The target is a Vibrio ferric siderophore transport system protein.

Target sequence: MKKIAEKKEVVEKKQQTASTNAASASKPKMVKKPTFSAKPTPVGYPRLAQKRGWQGNTLIEIWINEEGKQIKQAIVNSSGHKILDEAAMKAVAEWQFQRRSEQGQRIAYRVQVPINFQLK

Starting minibinder: SRRERFRRELERAIREFARRAGISESQAREQGESLAEELFEEGPSLREVARQVDYFALAFYGAGRRARRALREFRRRLERFLRRQ

Co-folded model of the target and the binder:
């Protein structure tokens, strides 16, 4: 066994898609519903989208490390309008999530958050 | 129990929120009830459950003005319940 195990764990999160040992790495557990450590910044409805009557839902997946920090965000389903999707990502990037633990250990995890853009 | 009474009140509040916000009542009910059920299983205080449900609704639906107004009523309803219970 090599003396790089501690450093390798950090690097594995970054390099596992390229490693021959990628099968030992897995995606963080999907958590069904987020819990927040602070009030989430509301998503802004872009004025152009309001004028054009554009609506939809953007589904964003967020990867959260053991310290509760967002390390990756990706659009899973687009609203059909880039301007709405960008507004959603902008707000989501500011959100703060609670740490999660399983069996006394802090875990990395993922959540999926639907953002509803509805005019009425 | 107090927790069961709160769960029922939360379900009613979610239905009213969806109606006032003009969003799908069935979808909002399913997502809100699922979140509340999960939070109850993990054992946080009723006040923390209410806070997380409020934050969840703000995050998911807060882009719309109608939904944000409905959310204020939702929050007041839960706060009234928690003060009396």
């Amino acid at each position: 066994m090599k003396k790089i195990a501690e450093k390798k764990e950090v690097v594995e999160k970054k390099q596992q898609t390229a490693s021959t040992n990628a099968a030992s790495a897995s995606k963080p557990k999907m958590v069904k519903k987020p819990t927040f450590s602070a009030k989430p910044t509301p998503v802004g409805y872009p004025r152009l989208a309001q004028k054009r009557g554009w609506q939809g839902n953007t589904l964003i997946e967020i990867w959260i490390n053991e310290e509760g920090k967002q390390i990756k965000q990706a659009i899973v389903n687009s609203s059909g309008h880039k301007i709405l999707d960008e507004a959603a990502m902008k707000a989501v990037a500011e959100w703060q999530f609670q740490r999660r633990s399983e069996q006394g250990q802090r875990i990395a995890y993922r959540v999926q958050v639907p953002i509803n853009f509805q005019l009425k | 129990s107090r927790r069961e009474r709160f769960r029922r009140e939360l379900e009613r509040a979610i239905r009213e929120f969806a109606r006032r916000a003009g969003i799908s009542e069935s979808q909002a009910r399913e997502q809100g009830e699922s979140l509340a059920e999960e939070l109850f299983e993990e054992g946080p205080s009723l006040r923390e459950v209410a806070r997380q449900v409020d934050y969840f609704a703000l995050a998911f639906y807060g882009a719309g003005r109608r939904a944000r107004r409905a959310l204020r009523e939702f929050r007041r309803r839960l706060e009234r319940f928690l003060r009396r219970q």

All structures and binding outcomes here are computer predictions, not measurements.

## Round 1: L35 and A63

The binder went from L to V at position 35 and A to L at position 63. L35, in helix 2, had rested against target K33, and loop residue A63 against target V43 and F117. Predicted affinity stood far below that of the starting design. No reliable pose emerged, and neither mutation could be blamed alone.

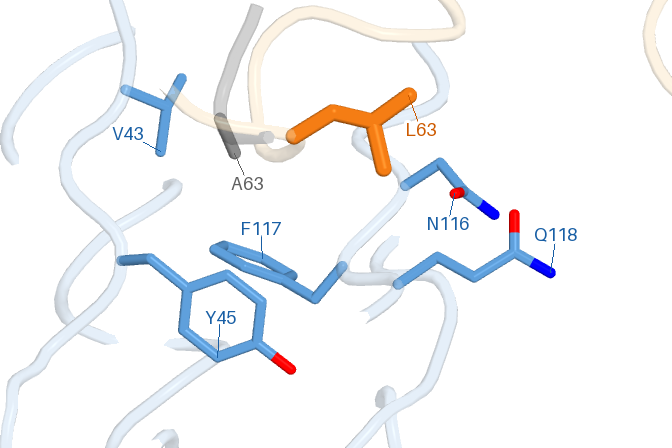
A to L at position 63 near target V43 and F117, with the old side chain gray, the new one orange and target residues blue. These views use one predicted model apiece and draw its polar contacts as dashes; the text goes by what most predictions agree on, which may be fewer bonds.

## Round 2: A63

Next came A to S at position 63 alone, changing the methyl group facing target V43 and F117. Computed affinity went down sharply. The complex could not be placed with confidence; a hydroxyl may suit those nonpolar neighbors poorly.

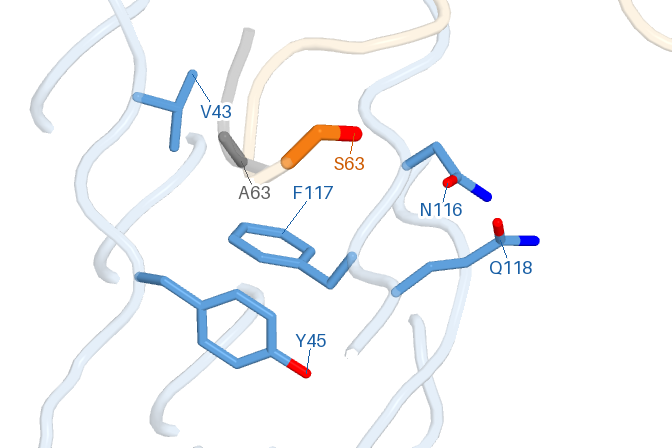
A to S at position 63, beside target V43, Y45 and F117.

## Round 3: L39 and Y55

L to I at position 39 was paired with Y to W at position 55. Binder L39 had grazed target T35, while Y55, in helix 3, lay against target F36, A38, K39 and P40. The pair made for a much worse predicted binder. Isoleucine settled against T35 and tryptophan kept tyrosine's partners, but binder E48 lost target Q98 and binder L58 lost target P40, suggesting a shifted fit.

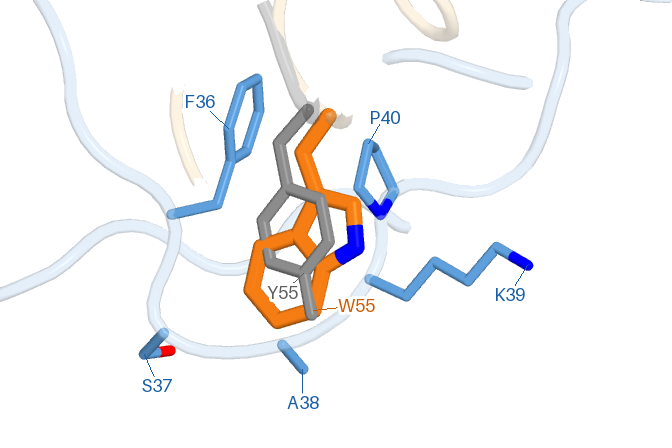
Y to W at position 55, along target F36 through P40.

## Round 4: F60

The mutation was F to V at position 60, where the helix 3 phenylalanine had touched target V113 and P114 and made a backbone-to-backbone hydrogen bond with target N116. Binding was predicted to strengthen, and this became the working design. Valine kept P114 and the hydrogen bond but gave up V113. A compact side chain probably sat more comfortably against this target strand than a ring.

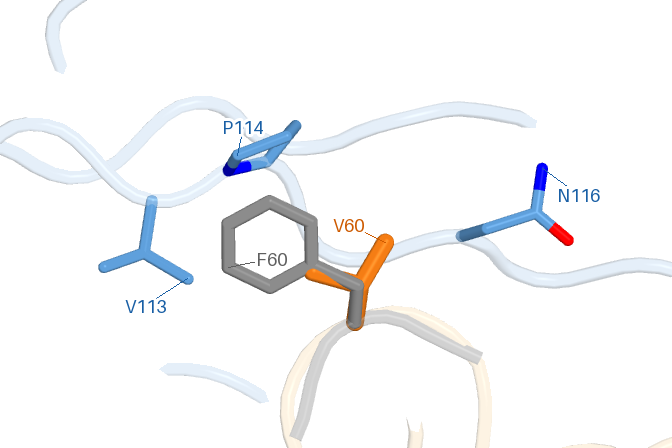
F to V at position 60, with target V113, P114 and N116.

## Round 5: Y55

Y to W at position 55 returned alone, replacing the ring against target F36, A38, K39 and P40. Modelled affinity stood far below the working design's. Tryptophan touched the same residues, so the contacts did not explain the drop; its larger ring may have fitted awkwardly.

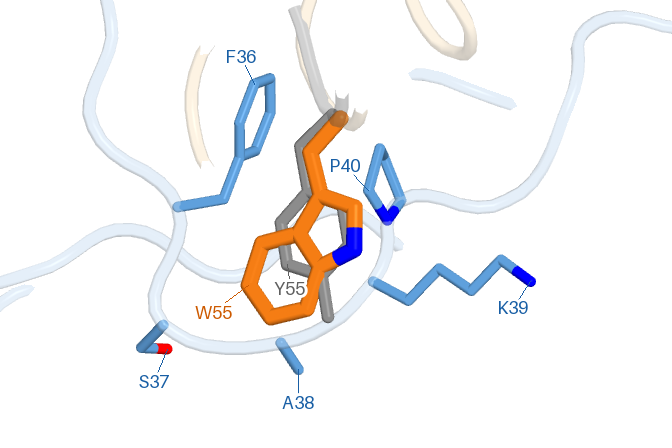
Y to W at position 55, facing target F36, A38, K39 and P40.

## Round 6: A63 and R68

This round combined A to E at position 63 with R to F at position 68. The alanine had nestled against target V43 and F117, and the helix 4 arginine had brushed target P42. Predicted affinity fell steeply. Glutamate met P42 instead of alanine's partners, phenylalanine found no lasting contact, and the binder's polar links to target R100 and Q98 disappeared. A charge at the nonpolar patch plausibly displaced the binder, though neither mutation was isolated.

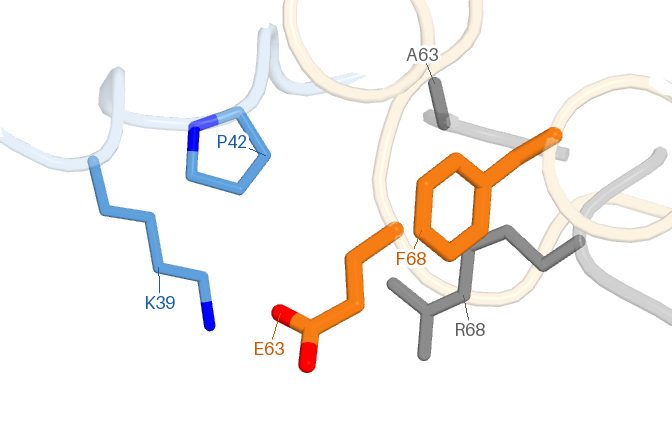
A to E at position 63 and R to F at position 68 near target K39 and P42, with the old binder overlaid on the new pose.

## Round 7: A63

A to S at position 63, opposite target V43 and F117, was now tried with binder V60 present. It made for a far worse binder in the prediction. Serine kept both partners and hydrogen-bonded to the backbone of target N116, while binder L58 lost target P40. The new bond perhaps failed to repay the cost of stripping water from the hydroxyl.

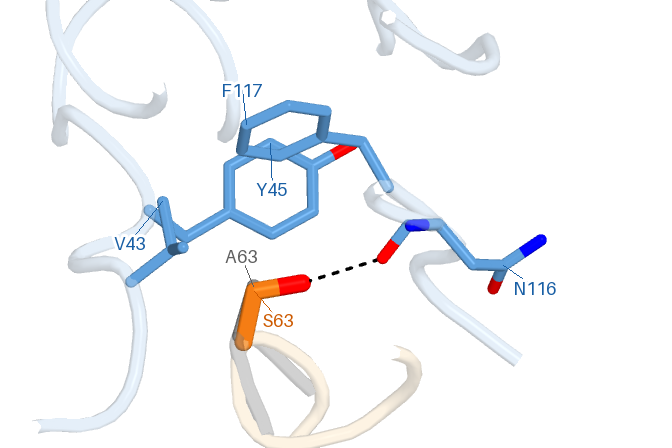
A to S at position 63, among target V43, Y45, N116 and F117.

## Round 8: I23 and E38

I to M at position 23 came with E to M at position 38. The loop isoleucine had skimmed target Q118, and the helix 2 glutamate had leaned on target K32. Binding was expected to weaken. Binder M23 had no stable partner, and M38 met target K33, which binder L35 no longer touched. Removing an acid near lysines may have hurt, but either mutation could have been responsible.

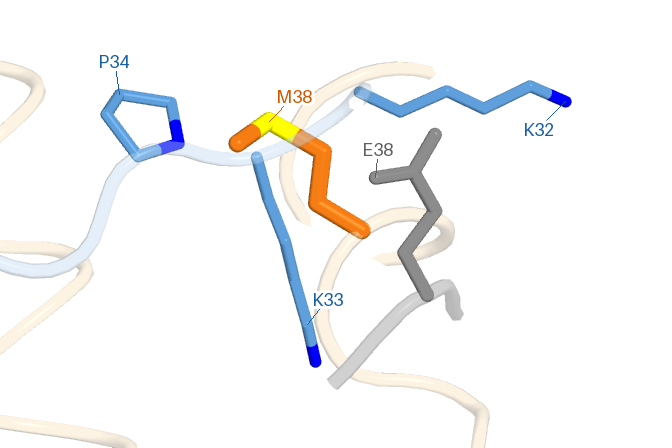
E to M at position 38 near target K32 and K33, with the old binder overlaid on the new pose.

## Round 9: E42

E to Q at position 42 neutralized a helix 2 residue that had formed a salt bridge with target R100. Predicted affinity stood level with that of the working design, which was kept. Glutamine only grazed R100, suggesting that the bridge contributed little.

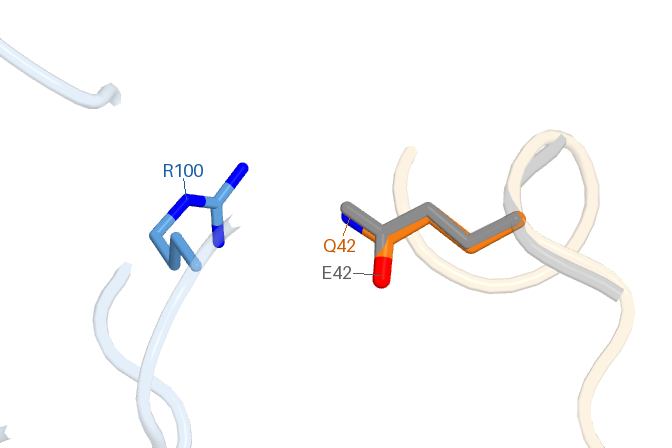
E to Q at position 42, beside target R100.

## Round 10: E48

E to D at position 48 shortened a helix 3 side chain hydrogen-bonded to target Q98. Computed affinity held steady, and the mutation was not retained. Aspartate made no lasting contact, so that bond also looked dispensable.

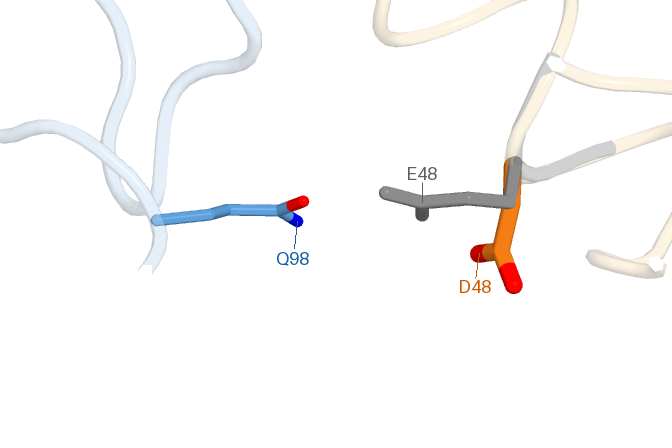
E to D at position 48, beside target Q98.

## Round 11: V60

V to I at position 60 enlarged the residue touching target P114 and backbone-bonded to target N116. This made for an essentially unchanged predicted binder, so valine stayed. Isoleucine preserved both interactions, consistent with the site preferring either branched aliphatic residue to phenylalanine.

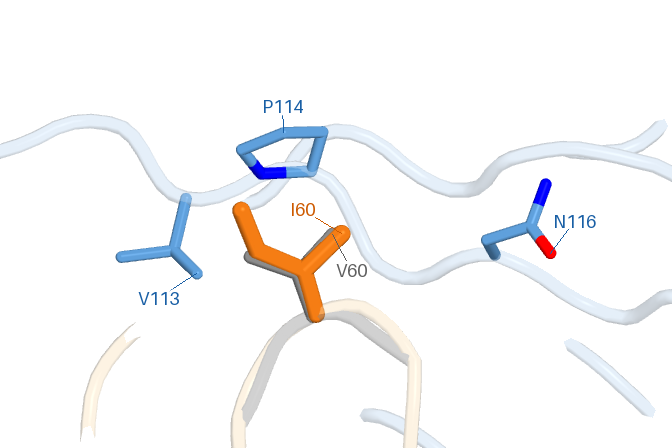
V to I at position 60, with target V113, P114 and N116.

## Round 12: E38 and G62

The mutations were E to Y at position 38 and G to I at position 62. The glutamate had contacted target K32, and the loop glycine had lightly touched target P42 and V43. Binding was predicted to weaken greatly. There was no dependable pose to inspect. The loop may need glycine's small size or backbone freedom, but the tyrosine could also have been at fault.

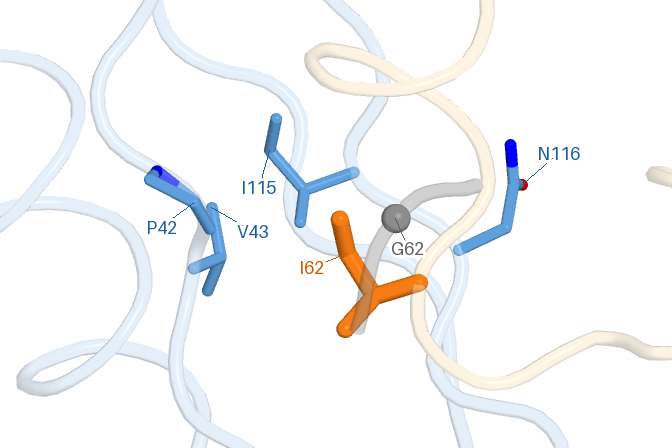
G to I at position 62, near target P42, V43, I115 and N116.

## Round 13: Y55

Y to N at position 55 put a small amide in place of the ring spanning target F36, A38, K39 and P40. Expected affinity ended up far below the working design's. No convincing pose was found. Taken with the tryptophan result, this suggested a need for a ring of about tyrosine's size.

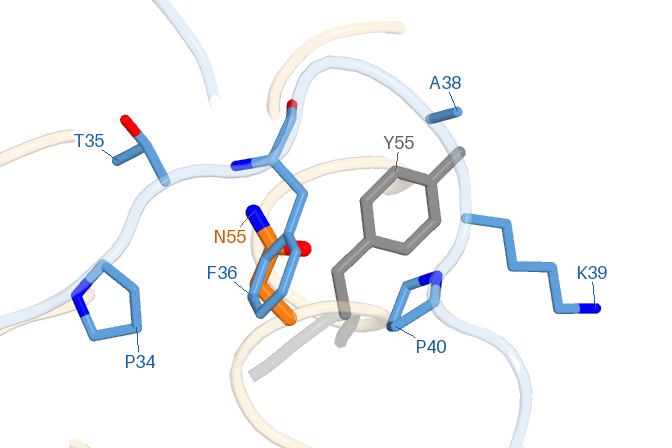
Y to N at position 55 near target F36 and P40, with the variant overlaid on the earlier design's pose.

## Round 14: A57 and A67

A to L at position 57, in helix 3, accompanied A to R at position 67, in helix 4. Neither alanine had consistently touched the target. Predicted affinity went up, and both mutations joined the working design. Binder R67 hydrogen-bonded to the backbone and side chain of target N116, and binder R68 settled against target P42. Arginine's long reach and hydrogen-bond donors offered a likely explanation, although L57, still without a stable target contact, might have helped by supporting the binder's fold.

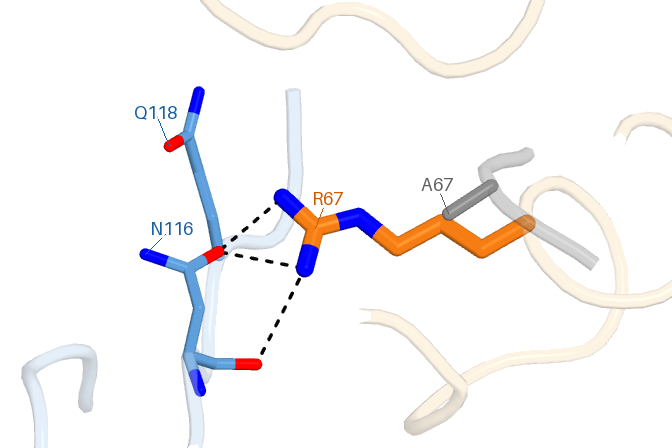
A to R at position 67, with target N116 and Q118.

## Round 15: F56

F to Y at position 56 added a hydroxyl to a helix 3 ring lying against target K33, P34 and F36. The result was a comparable binder in the prediction, and phenylalanine stayed. Tyrosine kept K33 and P34 but not F36, and binder G22 lost its backbone hydrogen bond to target Q118. The remaining ring packing apparently sufficed.

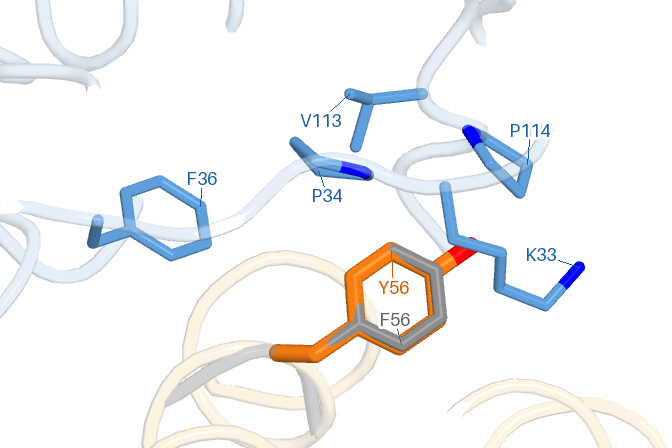
F to Y at position 56, near target K33, P34 and F36.

## Round 16: S34

S to E at position 34 replaced a helix 2 serine that just reached target K33. Binding was expected to persist about unchanged, and the mutation was left out. Glutamate formed a salt bridge with K33, whose benefit may have been offset by competition with water.

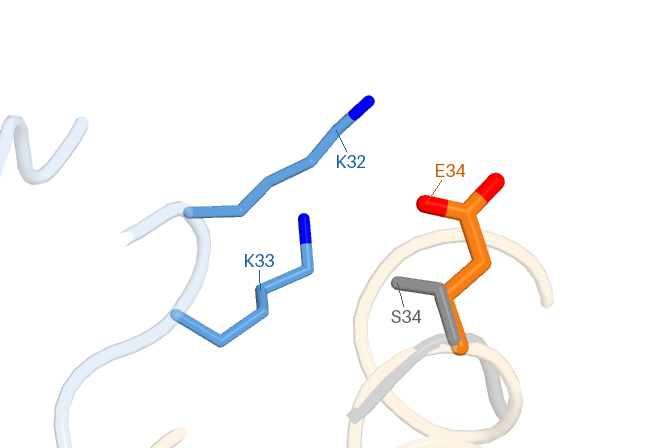
S to E at position 34, beside target K32 and K33.

## Round 17: Q31 and A63

Q to G at position 31 was combined with A to S at position 63. The helix 2 glutamine had brushed target K33 and P114, and the alanine by now touched target V43, Y45 and F117. Modelled affinity stood below the working design's. Glycine only skimmed K33, while serine again bonded to the backbone of target N116 but lost Y45. Earlier rounds pointed to serine as the cause, though glycine could also have loosened its helix.

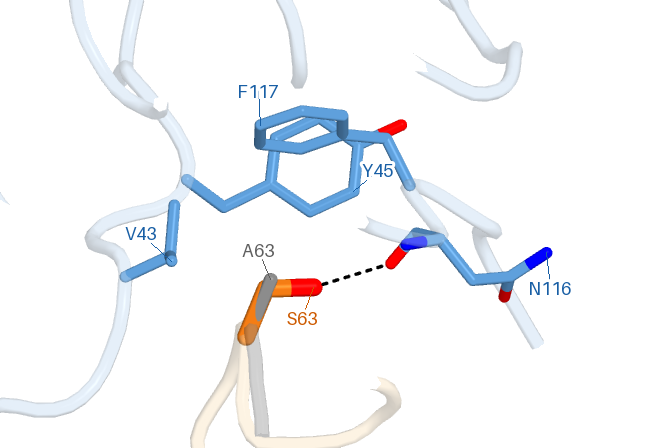
A to S at position 63, with target V43, Y45, N116 and F117.

## Round 18: A59

A to K at position 59 changed a small helix 3 residue tucked against target F36 and W95. Predicted affinity dropped a long way. Lysine kept both and reached target V113, but binder F56 lost target K33 and P34. Binder E42 lost its salt bridge, while binder E38 gained one with K33. A long, charged chain against the aromatic residues probably disturbed the neighboring packing.

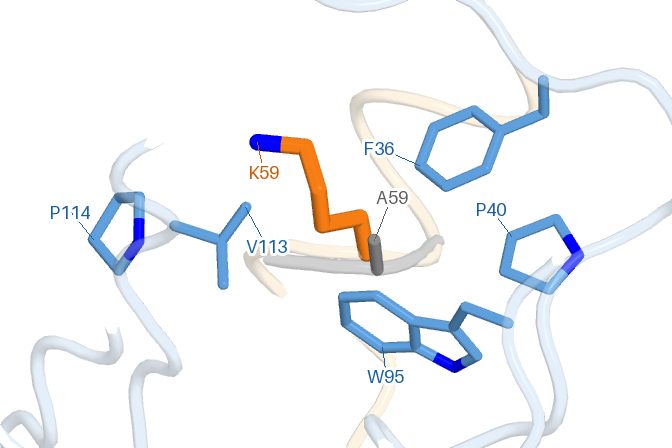
A to K at position 59, among target F36, W95 and V113.

## The final design

The best design carried F to V at position 60, A to L at position 57 and A to R at position 67. It had a confidently modelled interface and was predicted to bind far better than the start.

Final sequence: SRRERFRRELERAIREFARRAGISESQAREQGESLAEELFEEGPSLREVARQVDYFLLAVYGAGRRRRRALREFRRRLERFLRRQ

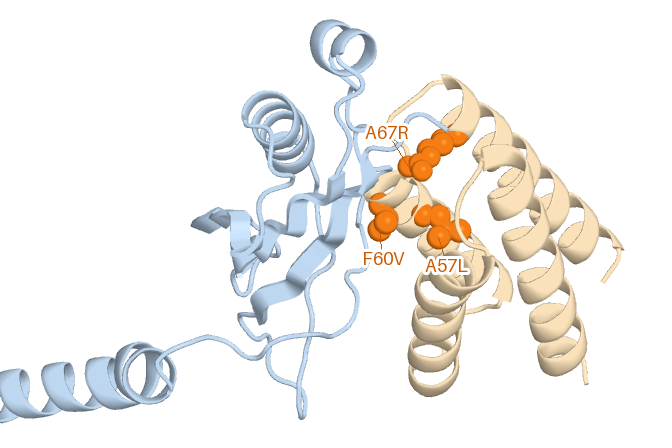
The whole final complex, with the target pale blue, the binder pale orange and the mutated side chains as orange spheres.

The predictions favored an interface carried by binder helix 3 and the following loop: tyrosine at 55 across target F36 and A38 through P40, alanine at 59 against target F36 and W95, and alanine at 63 against target V43, Y45 and F117. They preferred valine or isoleucine at 60, beside target P114 and backbone-bonded to target N116, and accepted phenylalanine or tyrosine at 56. Arginine at 67, also bonding to N116, was favored together with leucine at 57.

Individual polar contacts from binder positions 34, 42 and 48 made little predicted difference. The choices to avoid were tryptophan or asparagine at 55, lysine at 59 and serine at 63, and possibly bulk or charge at 63 and bulk at 62, which were tested only alongside other mutations.